Fitting a minibinder to a ToxN/AbiQ family toxin

The surface this binder covers has two characters. One part is greasy, built from isoleucine, valine and phenylalanine side chains. Beside it lies a stretch rich in lysines, whose charged tips can pair with acids and whose long stems offer nonpolar contact. The target is a ToxN/AbiQ family toxin from a type III toxin-antitoxin system in Mycoplasmatota.

Target sequence: MSFLLSDMNFYSVDLSYIEALYAQDHEVYRNIIDSNYERKPYIGILTHINGRDYLIPLTSPKIKHVKWHYKTKTSFLIYETIDRSLLSTHDIFKVIPGSTDVNKILSVIDIKKMIPVKHGIYTYIDISMEQNLQYKSLLTKEYQFIKAIRREIVESASAIYNKLLNGELIKFGCNFLLLESICDSYTI

Starting binder, 64 residues: DEFDYSYFLLQIQGYLYAIEKTGDKEAARAILASFIEFMKEKGKLTDEDFSERDIEELFEAEAE

Backbone model:
Amino acid sequence: MSFLLSDMNFYSVDLSYIEALYAQDHEVYRNIIDSNYERKPYIGILTHINGRDYLIPLTSPKIKHVKWHYKTKTSFLIYETIDRSLLSTHDIFKVIPGSTDVNKILSVIDIKKMIPVKHGIYTYIDISMEQNLQYKSLLTKEYQFIKAIRREIVESASAIYNKLLNGELIKFGCNFLLLESICDSYTI
Amino acid sequence: DEFDYSYFLLQIQGYLYAIEKTGDKEAARAILASFIEFMKEKGKLTDEDFSERDIEELFEAEAE
Repeated sequence: MSFLLSDMNFYSVDLSYIEALYAQDHEVYRNIIDSNYERKPYIGILTHINGRDYLIPLTSPKIKHVKWHYKTKTSFLIYETIDRSLLSTHDIFKVIPGSTDVNKILSVIDIKKMIPVKHGIYTYIDISMEQNLQYKSLLTKEYQFIKAIRREIVESASAIYNKLLNGELIKFGCNFLLLESICDSYTI
Repeated sequence: DEFDYSYFLLQIQGYLYAIEKTGDKEAARAILASFIEFMKEKGKLTDEDFSERDIEELFEAEAE
């Protein structure tokens, strides 16, 4: 096996680093929702590809994800099956044919948006220490879902990276080699 | 006249399912884009909810 399995724990990334990457590659994911001055953290799962740390972002569900398949070569929808009556306003969900249950999308593992990282720019997220109980519950559900599919996530990330090495561009994906050069030169 | 977000999502899924059965993804994209622009003009959706970039990604994220 040419890749290493990891625990895929959650980490946050220094926003200054994210901006440095985005300045050179606009495919880099940015969570720029700051209606009251606060910036949302960049959060993802850590893995290793080709001897380098990569962080695969967990992105917020959006209307477009209603059309996406649950699993593709470039993304995974993290979801929870619930009774339709339990939906909140603005929940993103997919219908289940013939059922009164729906699949509420909790987040998206957007593998094509993965970025290289290095020690000093990311910080471990200990879910047990999260003070916001709703957010803690969300992170816990997401972690359990990810744990169940971690091998598939790692395999997809390696496959996407190898496509780029072979000269194939991943539409809407990050330019991993460019970003690696930025990561190497980034001053902590 | 309150915007019903859940009903909107059900309409979108039903609409896209019907168009996919015809196989004309470009027509589906164009009609959806027009509807979303109309909803934005009415103040019911924002670019954060559904951007022009999101429309471009809509059919590119299908299973391979």

The binder's first helix lies across the target's Ile63, Ile92 and Phe93, while its third helix and tail meet the lysines and Phe172. All structures and outcomes here are computed predictions of the interface, untested by experiment. Each round makes substitutions in the template, meaning the best design so far. Substituted residues always belong to the binder.

Round 1. What happens with Phe8 to Tyr in the first helix and Phe59 to Leu in the third?

Result: The design scores far below the template. Phe8 only grazes the target's Ile63, while Phe59 rests against its Lys67. The variant cannot be placed reliably, so its contacts are unknown. Leucine may cover the lysine stem less well than a ring, or the new hydroxyl may sit badly in nonpolar surroundings.

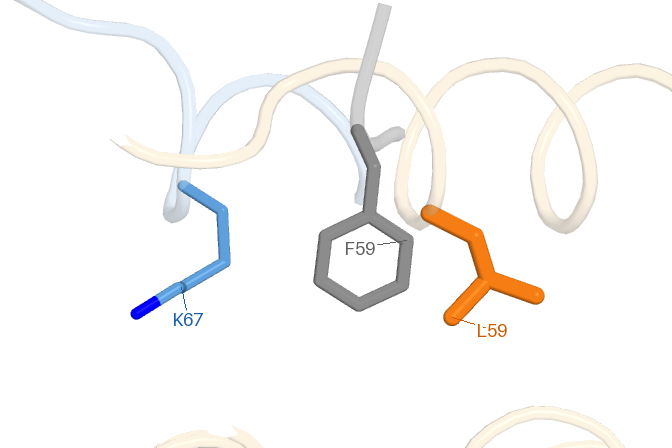
Phe59 to Leu beside the target's Lys67, with the old side chain gray, the new one orange and the target blue. In every panel, a dashed line is a polar contact in that particular model; the discussion ignores those that don't recur across predictions.

Round 2. How about Leu58 to Val in the third helix, with Glu62 to Tyr in the tail?

Result: The pair is predicted to bind worse. In the template, Leu58 lies against the target's Lys64 and Lys67, and Glu62 forms a salt bridge with that same Lys67 and touches His69. No dependable complex emerges for the variant. Valine's shorter reach and tyrosine's lack of charge could each loosen the hold on these lysines.

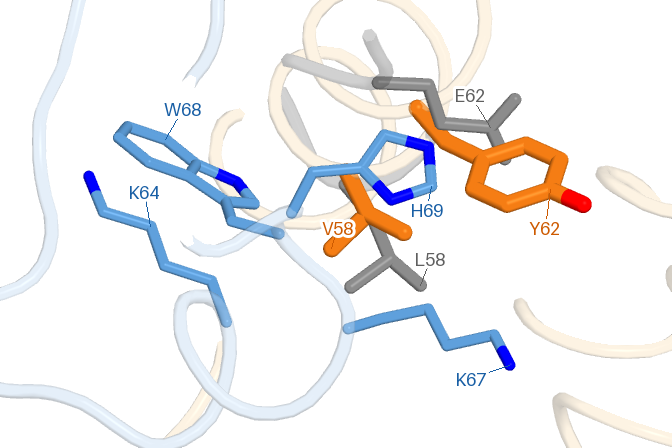
Leu58 to Val and Glu62 to Tyr, with the target's Lys64, Lys67, Trp68 and His69.

Round 3. What comes of Leu9 to His in the first helix and Glu64 to Ile at the tail's tip?

Result: The modelled interface deteriorates, and the binder's position becomes uncertain. Leu9 nestles among the target's Ile63, Ile92 and Phe93, whereas Glu64 touches its Lys73. Putting polar histidine into that greasy cluster is the likelier problem, though the substitutions are not tested separately.

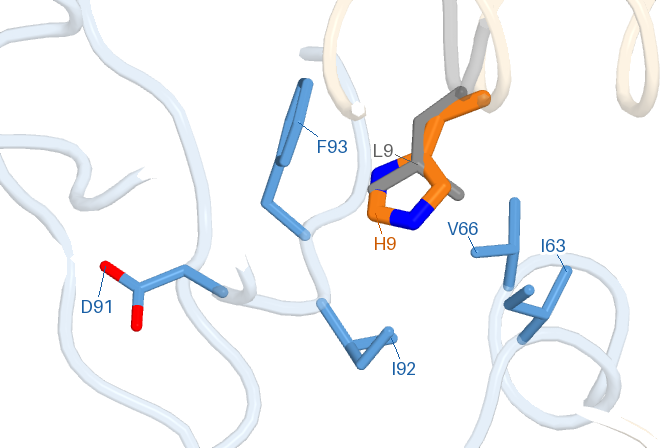
Leu9 to His among the target's Ile63, Val66, Ile92 and Phe93.

Round 4. What if Arg53 to Tyr, in the third helix, accompanies Glu62 to Tyr?

Result: This is expected to be a weaker binder. Arg53 pairs with the target's Glu27 and leans on its Phe172, although it also sits near the like charge of Lys113. Two tyrosines cannot preserve the salt bridges of Arg53 and Glu62, a plausible cost, but there is no trustworthy model of the variant to inspect.

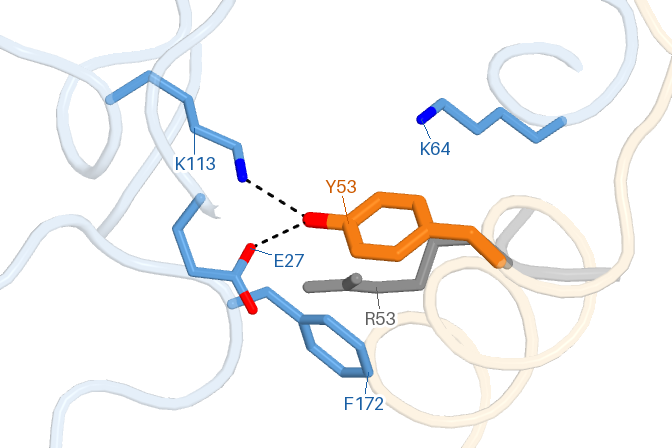
Arg53 to Tyr near the target's Glu27, Lys113 and Phe172.

Round 5. How do Tyr5 to Phe and Ser6 to Ile fare in the first helix?

Result: The modelled interface improves, and this becomes the template. Phe5 keeps tyrosine's contacts with the target's Ile63, His90 and Ile92, so the hydroxyl appears dispensable. Ser6 meets only the target's Phe93, while Ile6 also reaches Leu87. Wider nonpolar coverage probably outweighs a hydrogen bond lost elsewhere, between binder Glu57 and target Trp68.

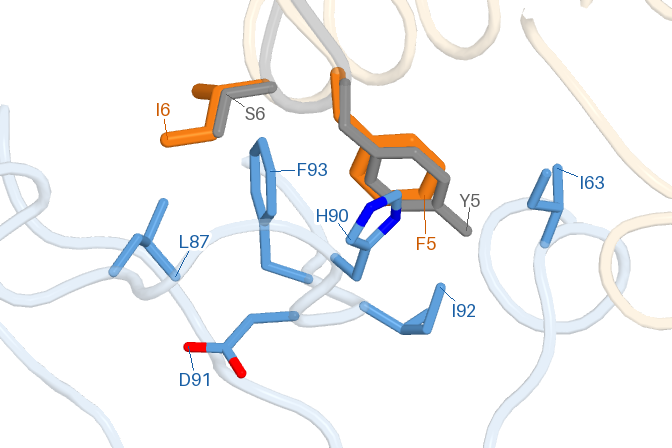
Tyr5 to Phe and Ser6 to Ile, with the target's Ile63, Leu87, His90, Ile92 and Phe93.

Round 6. What follows from Ile12 to Leu in the first helix and Ala63 to Gln in the tail?

Result: The design is predicted to bind better, and both substitutions carry forward. Ile12 brushes the target's Val66, and Leu12 brushes Ile63 as well. Ala63 rests on the target's His69, whereas Gln63 only skims His69 and Lys73. These faint contacts explain little, although binder Phe8 now settles against target Ile63, perhaps reflecting a better seated helix.

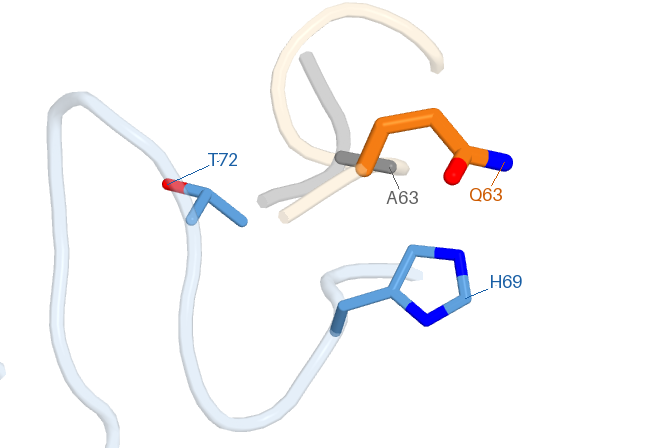
Ala63 to Gln beside the target's His69 and Thr72.

Round 7. What about Phe5 to Thr, together with Glu48 to Asp in the loop before the third helix?

Result: The modelled interaction gets much weaker. Phe5 fits against the target's Ile63, His90 and Ile92, but little Thr5 scarcely reaches Thr89 and His90. Glu48 sits near the like charge of target Asp34, while Asp48 grazes target Lys62. That shift looks harmless, so losing the aromatic ring is the probable cause.

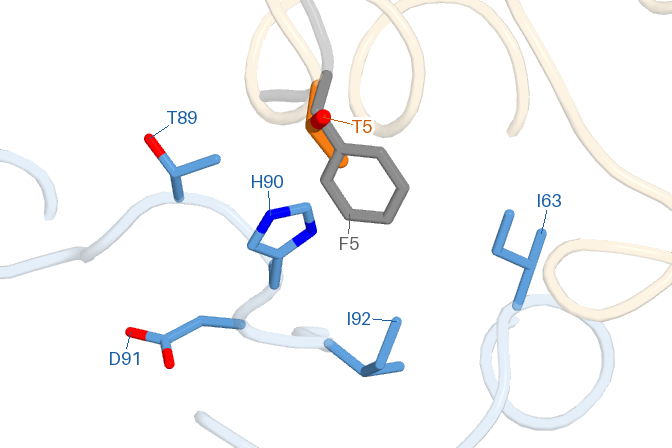
Phe5 to Thr, with the target's Ile63, Thr89, His90 and Ile92.

Round 8. How does the tail respond to Ala61 to Gly and Glu62 to Asp?

Result: The design scores about level with the template, which stays. The old residues make only glancing contacts around the target's His69 and Thr72. Both new ones form backbone hydrogen bonds with that histidine, and Asp62 pairs with target Lys67. The cost of ordering a more flexible tail may cancel these gains.

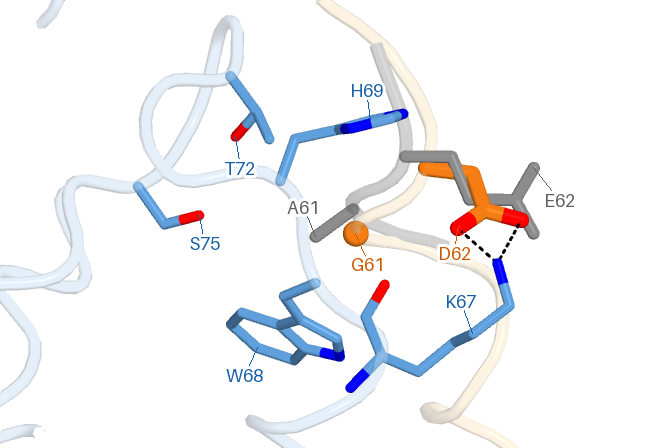
Ala61 to Gly and Glu62 to Asp near the target's Lys67, Trp68, His69 and Thr72.

Round 9. What do Leu58 to Met in the third helix and Gln63 to Asp in the tail do?

Result: Predicted binding is essentially unchanged, and neither is kept. Met58 lies on the target's Lys64 and Lys67 as leucine does, and Asp63 trades glutamine's light touches for contact with target Thr72. Elsewhere, binder Glu48 gains the target's Ile33, but binder Glu20 loses its salt bridge to Lys67 and Glu60 its packing against target Lys171. The changes may simply balance.

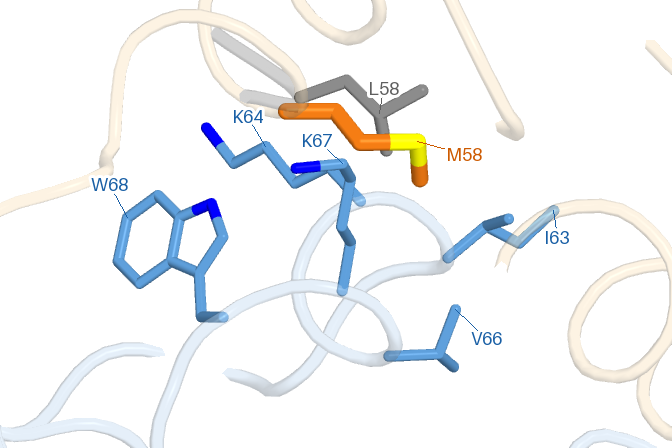
Leu58 to Met beside the target's Lys64 and Lys67.

Round 10. And if Leu58 to Met comes with Glu64 to Gln at the tail's tip?

Result: This pair scores above the template and replaces it. Met58 again keeps leucine's two lysine partners. Glu64 skims the target's Lys71, Thr72 and Lys73, and Gln64 only Thr72, while binder Leu12 closes onto target Val66. The contrast with round 9 suggests that the tail substitution matters, but its contacts do not show why.

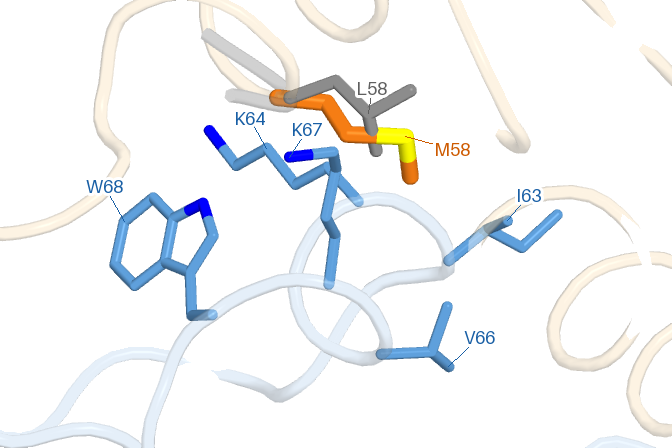
Leu58 to Met, with the target's Ile63, Lys64, Val66, Lys67 and Trp68.

Round 11. Where do Glu48 to Ala in the loop and Ile55 to Leu in the third helix lead?

Result: The modelled interface holds steady, and the template stands. Glu48 hardly meets the target's Ile32 and Lys62, while Ala48 makes a backbone hydrogen bond with that lysine. Neither residue at binder position 55 has a lasting target contact. Both side chains seem peripheral to the interface.

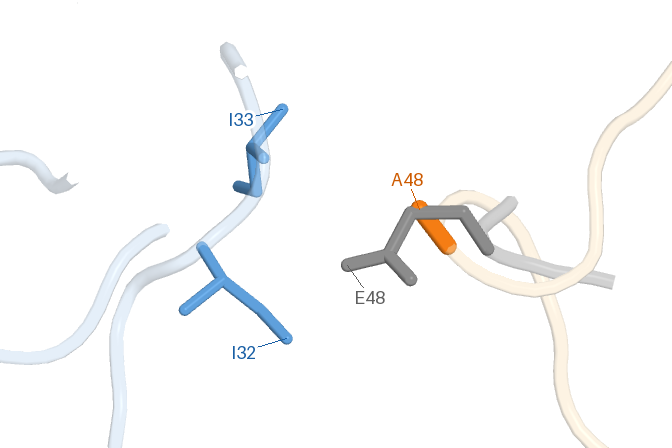
Glu48 to Ala near the target's Ile32 and Ile33.

Round 12. What is the effect of Leu12 to Met in the first helix and Asp54 to Glu in the third?

Result: The variant is predicted to bind worse. Met12 adds the target's Ile63 to leucine's Val66 contact, and binder Glu57 regains its backbone hydrogen bond with target Trp68. However, Asp54 forms salt bridges with the target's Lys62 and Lys64, while Glu54 pairs only with Lys62 and merely rests on Lys64. The longer acid may put its charge out of register.

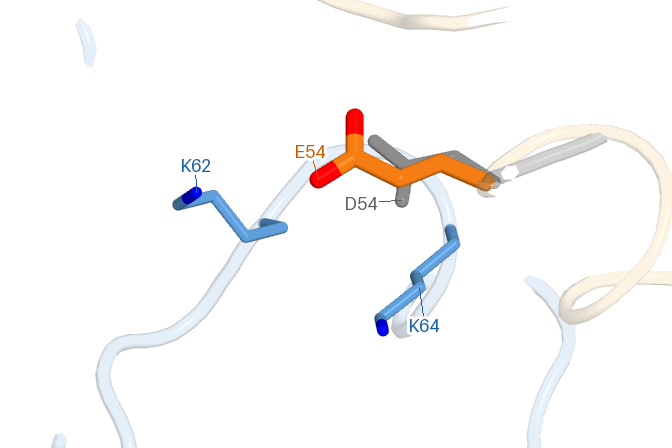
Asp54 to Glu beside the target's Lys62 and Lys64.

Round 13. How do Phe8 to Trp in the first helix and Glu56 to Arg in the third turn out?

Result: The modelled interaction gets weaker. Trp8 keeps phenylalanine's contact with target Ile63, while contact with target Val66 passes from binder Leu12 to Leu9. Glu56 pairs with the target's Lys171 and lies against Phe172; Arg56 loses the bridge and almost leaves the ring. A positive charge facing this lysine is a likely liability, though tryptophan's bulk may contribute.

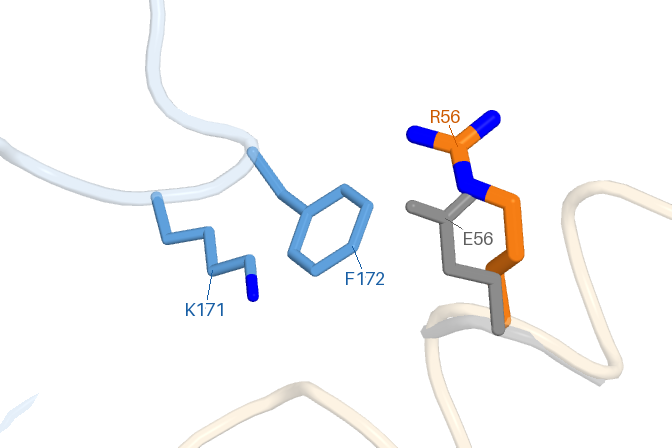
Glu56 to Arg, with the target's Lys171 and Phe172.

Round 14. What happens with Glu57 to Gln in the third helix and Glu60 to Asp just beyond it?

Result: This is expected to be a stronger binder and becomes the template. Glu57 bridges to the target's Lys64 and Lys112 but lies near its negative Asp110. Neutral Gln57 hydrogen bonds to the target's Lys64, makes a backbone hydrogen bond with Trp68 and stays against Phe172. Asp60 exchanges a salt bridge with target Lys171 for contact with the same ring.

Elsewhere, binder Glu48 gains a backbone hydrogen bond with target Lys62, while binder Glu56 loses its Lys171 bridge and Leu12 its packing on target Val66. Relieved repulsion or a closer fit around Phe172 might explain a gain despite the lost bridges.

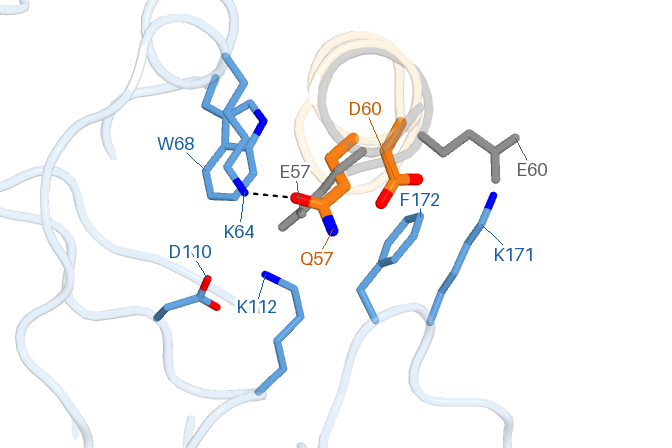
Glu57 to Gln and Glu60 to Asp among the target's Lys64, Trp68, Asp110, Lys112, Lys171 and Phe172.

Round 15. What if Gln57 to Glu is combined with Glu62 to Asp in the tail?

Result: The design scores about the same, so the template is retained. Glu57 turns the hydrogen bond with target Lys64 into a salt bridge and keeps the Trp68 and Phe172 contacts. Asp62, like glutamate, only brushes target Thr72, and now Thr74 too. Binder Met58 gains target Ile63, while Glu56 leaves target Phe172. This hints that Asp60 matters more than Gln57 in round 14, though neither is isolated.

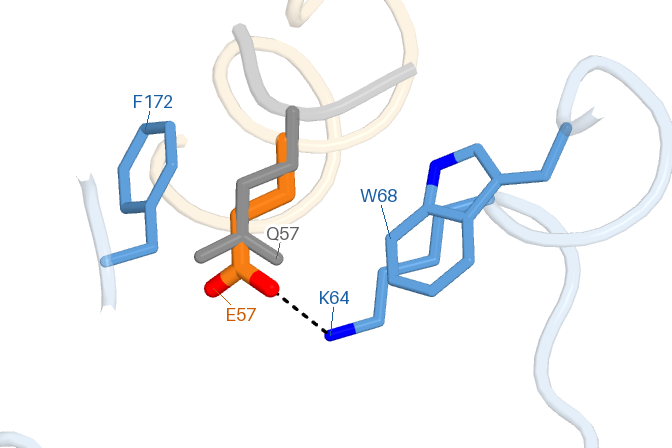
Gln57 to Glu beside the target's Lys64, Trp68 and Phe172.

The best design is the template from round 14, which scores far above the start and has a confidently predicted interface. It carries Tyr5 to Phe, Ser6 to Ile, Ile12 to Leu, Glu57 to Gln, Leu58 to Met, Glu60 to Asp, Ala63 to Gln and Glu64 to Gln.

Final sequence: DEFDFIYFLLQLQGYLYAIEKTGDKEAARAILASFIEFMKEKGKLTDEDFSERDIEQMFDAEQQ

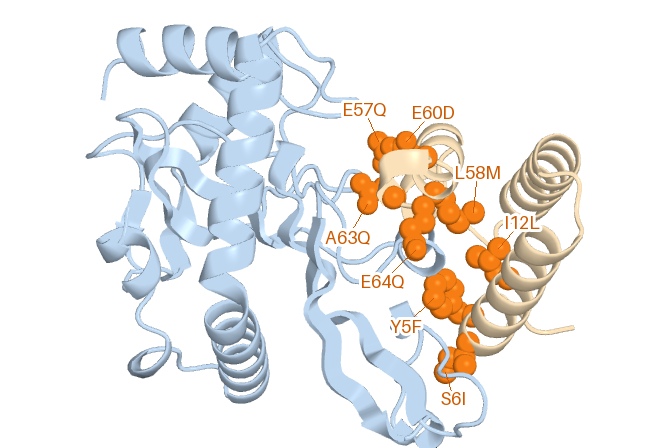
The final complex, with the target pale blue, the binder pale orange and side chains that differ from the start as orange spheres.

On the greasy patch, the predictions favor a broad nonpolar helix face: an aromatic ring at binder position 5, isoleucine at 6, phenylalanine at 8, and leucines at 9 and 12. Binder Gln13, never varied, adds hydrogen bonds to the backbone of the target's Phe93 and Val95.

On the charged side, they favor a short acid at binder position 54 for the target's Lys62 and Lys64, and arginine at 53 for its Glu27. Binder Met58 and Phe59 cover the lysine stems, while Glu56, Asp60 and either glutamine or glutamate at 57 gather around target Phe172. Binder positions 48, 55 and 61 look tolerant. Since every substitution comes paired, the cautions are inferences: avoid a small polar residue at 5, polarity at 9, shorter side chains at 58 and 59, a longer acid at 54, positive charge at 56, and tyrosine in place of the charges at 53 and 62.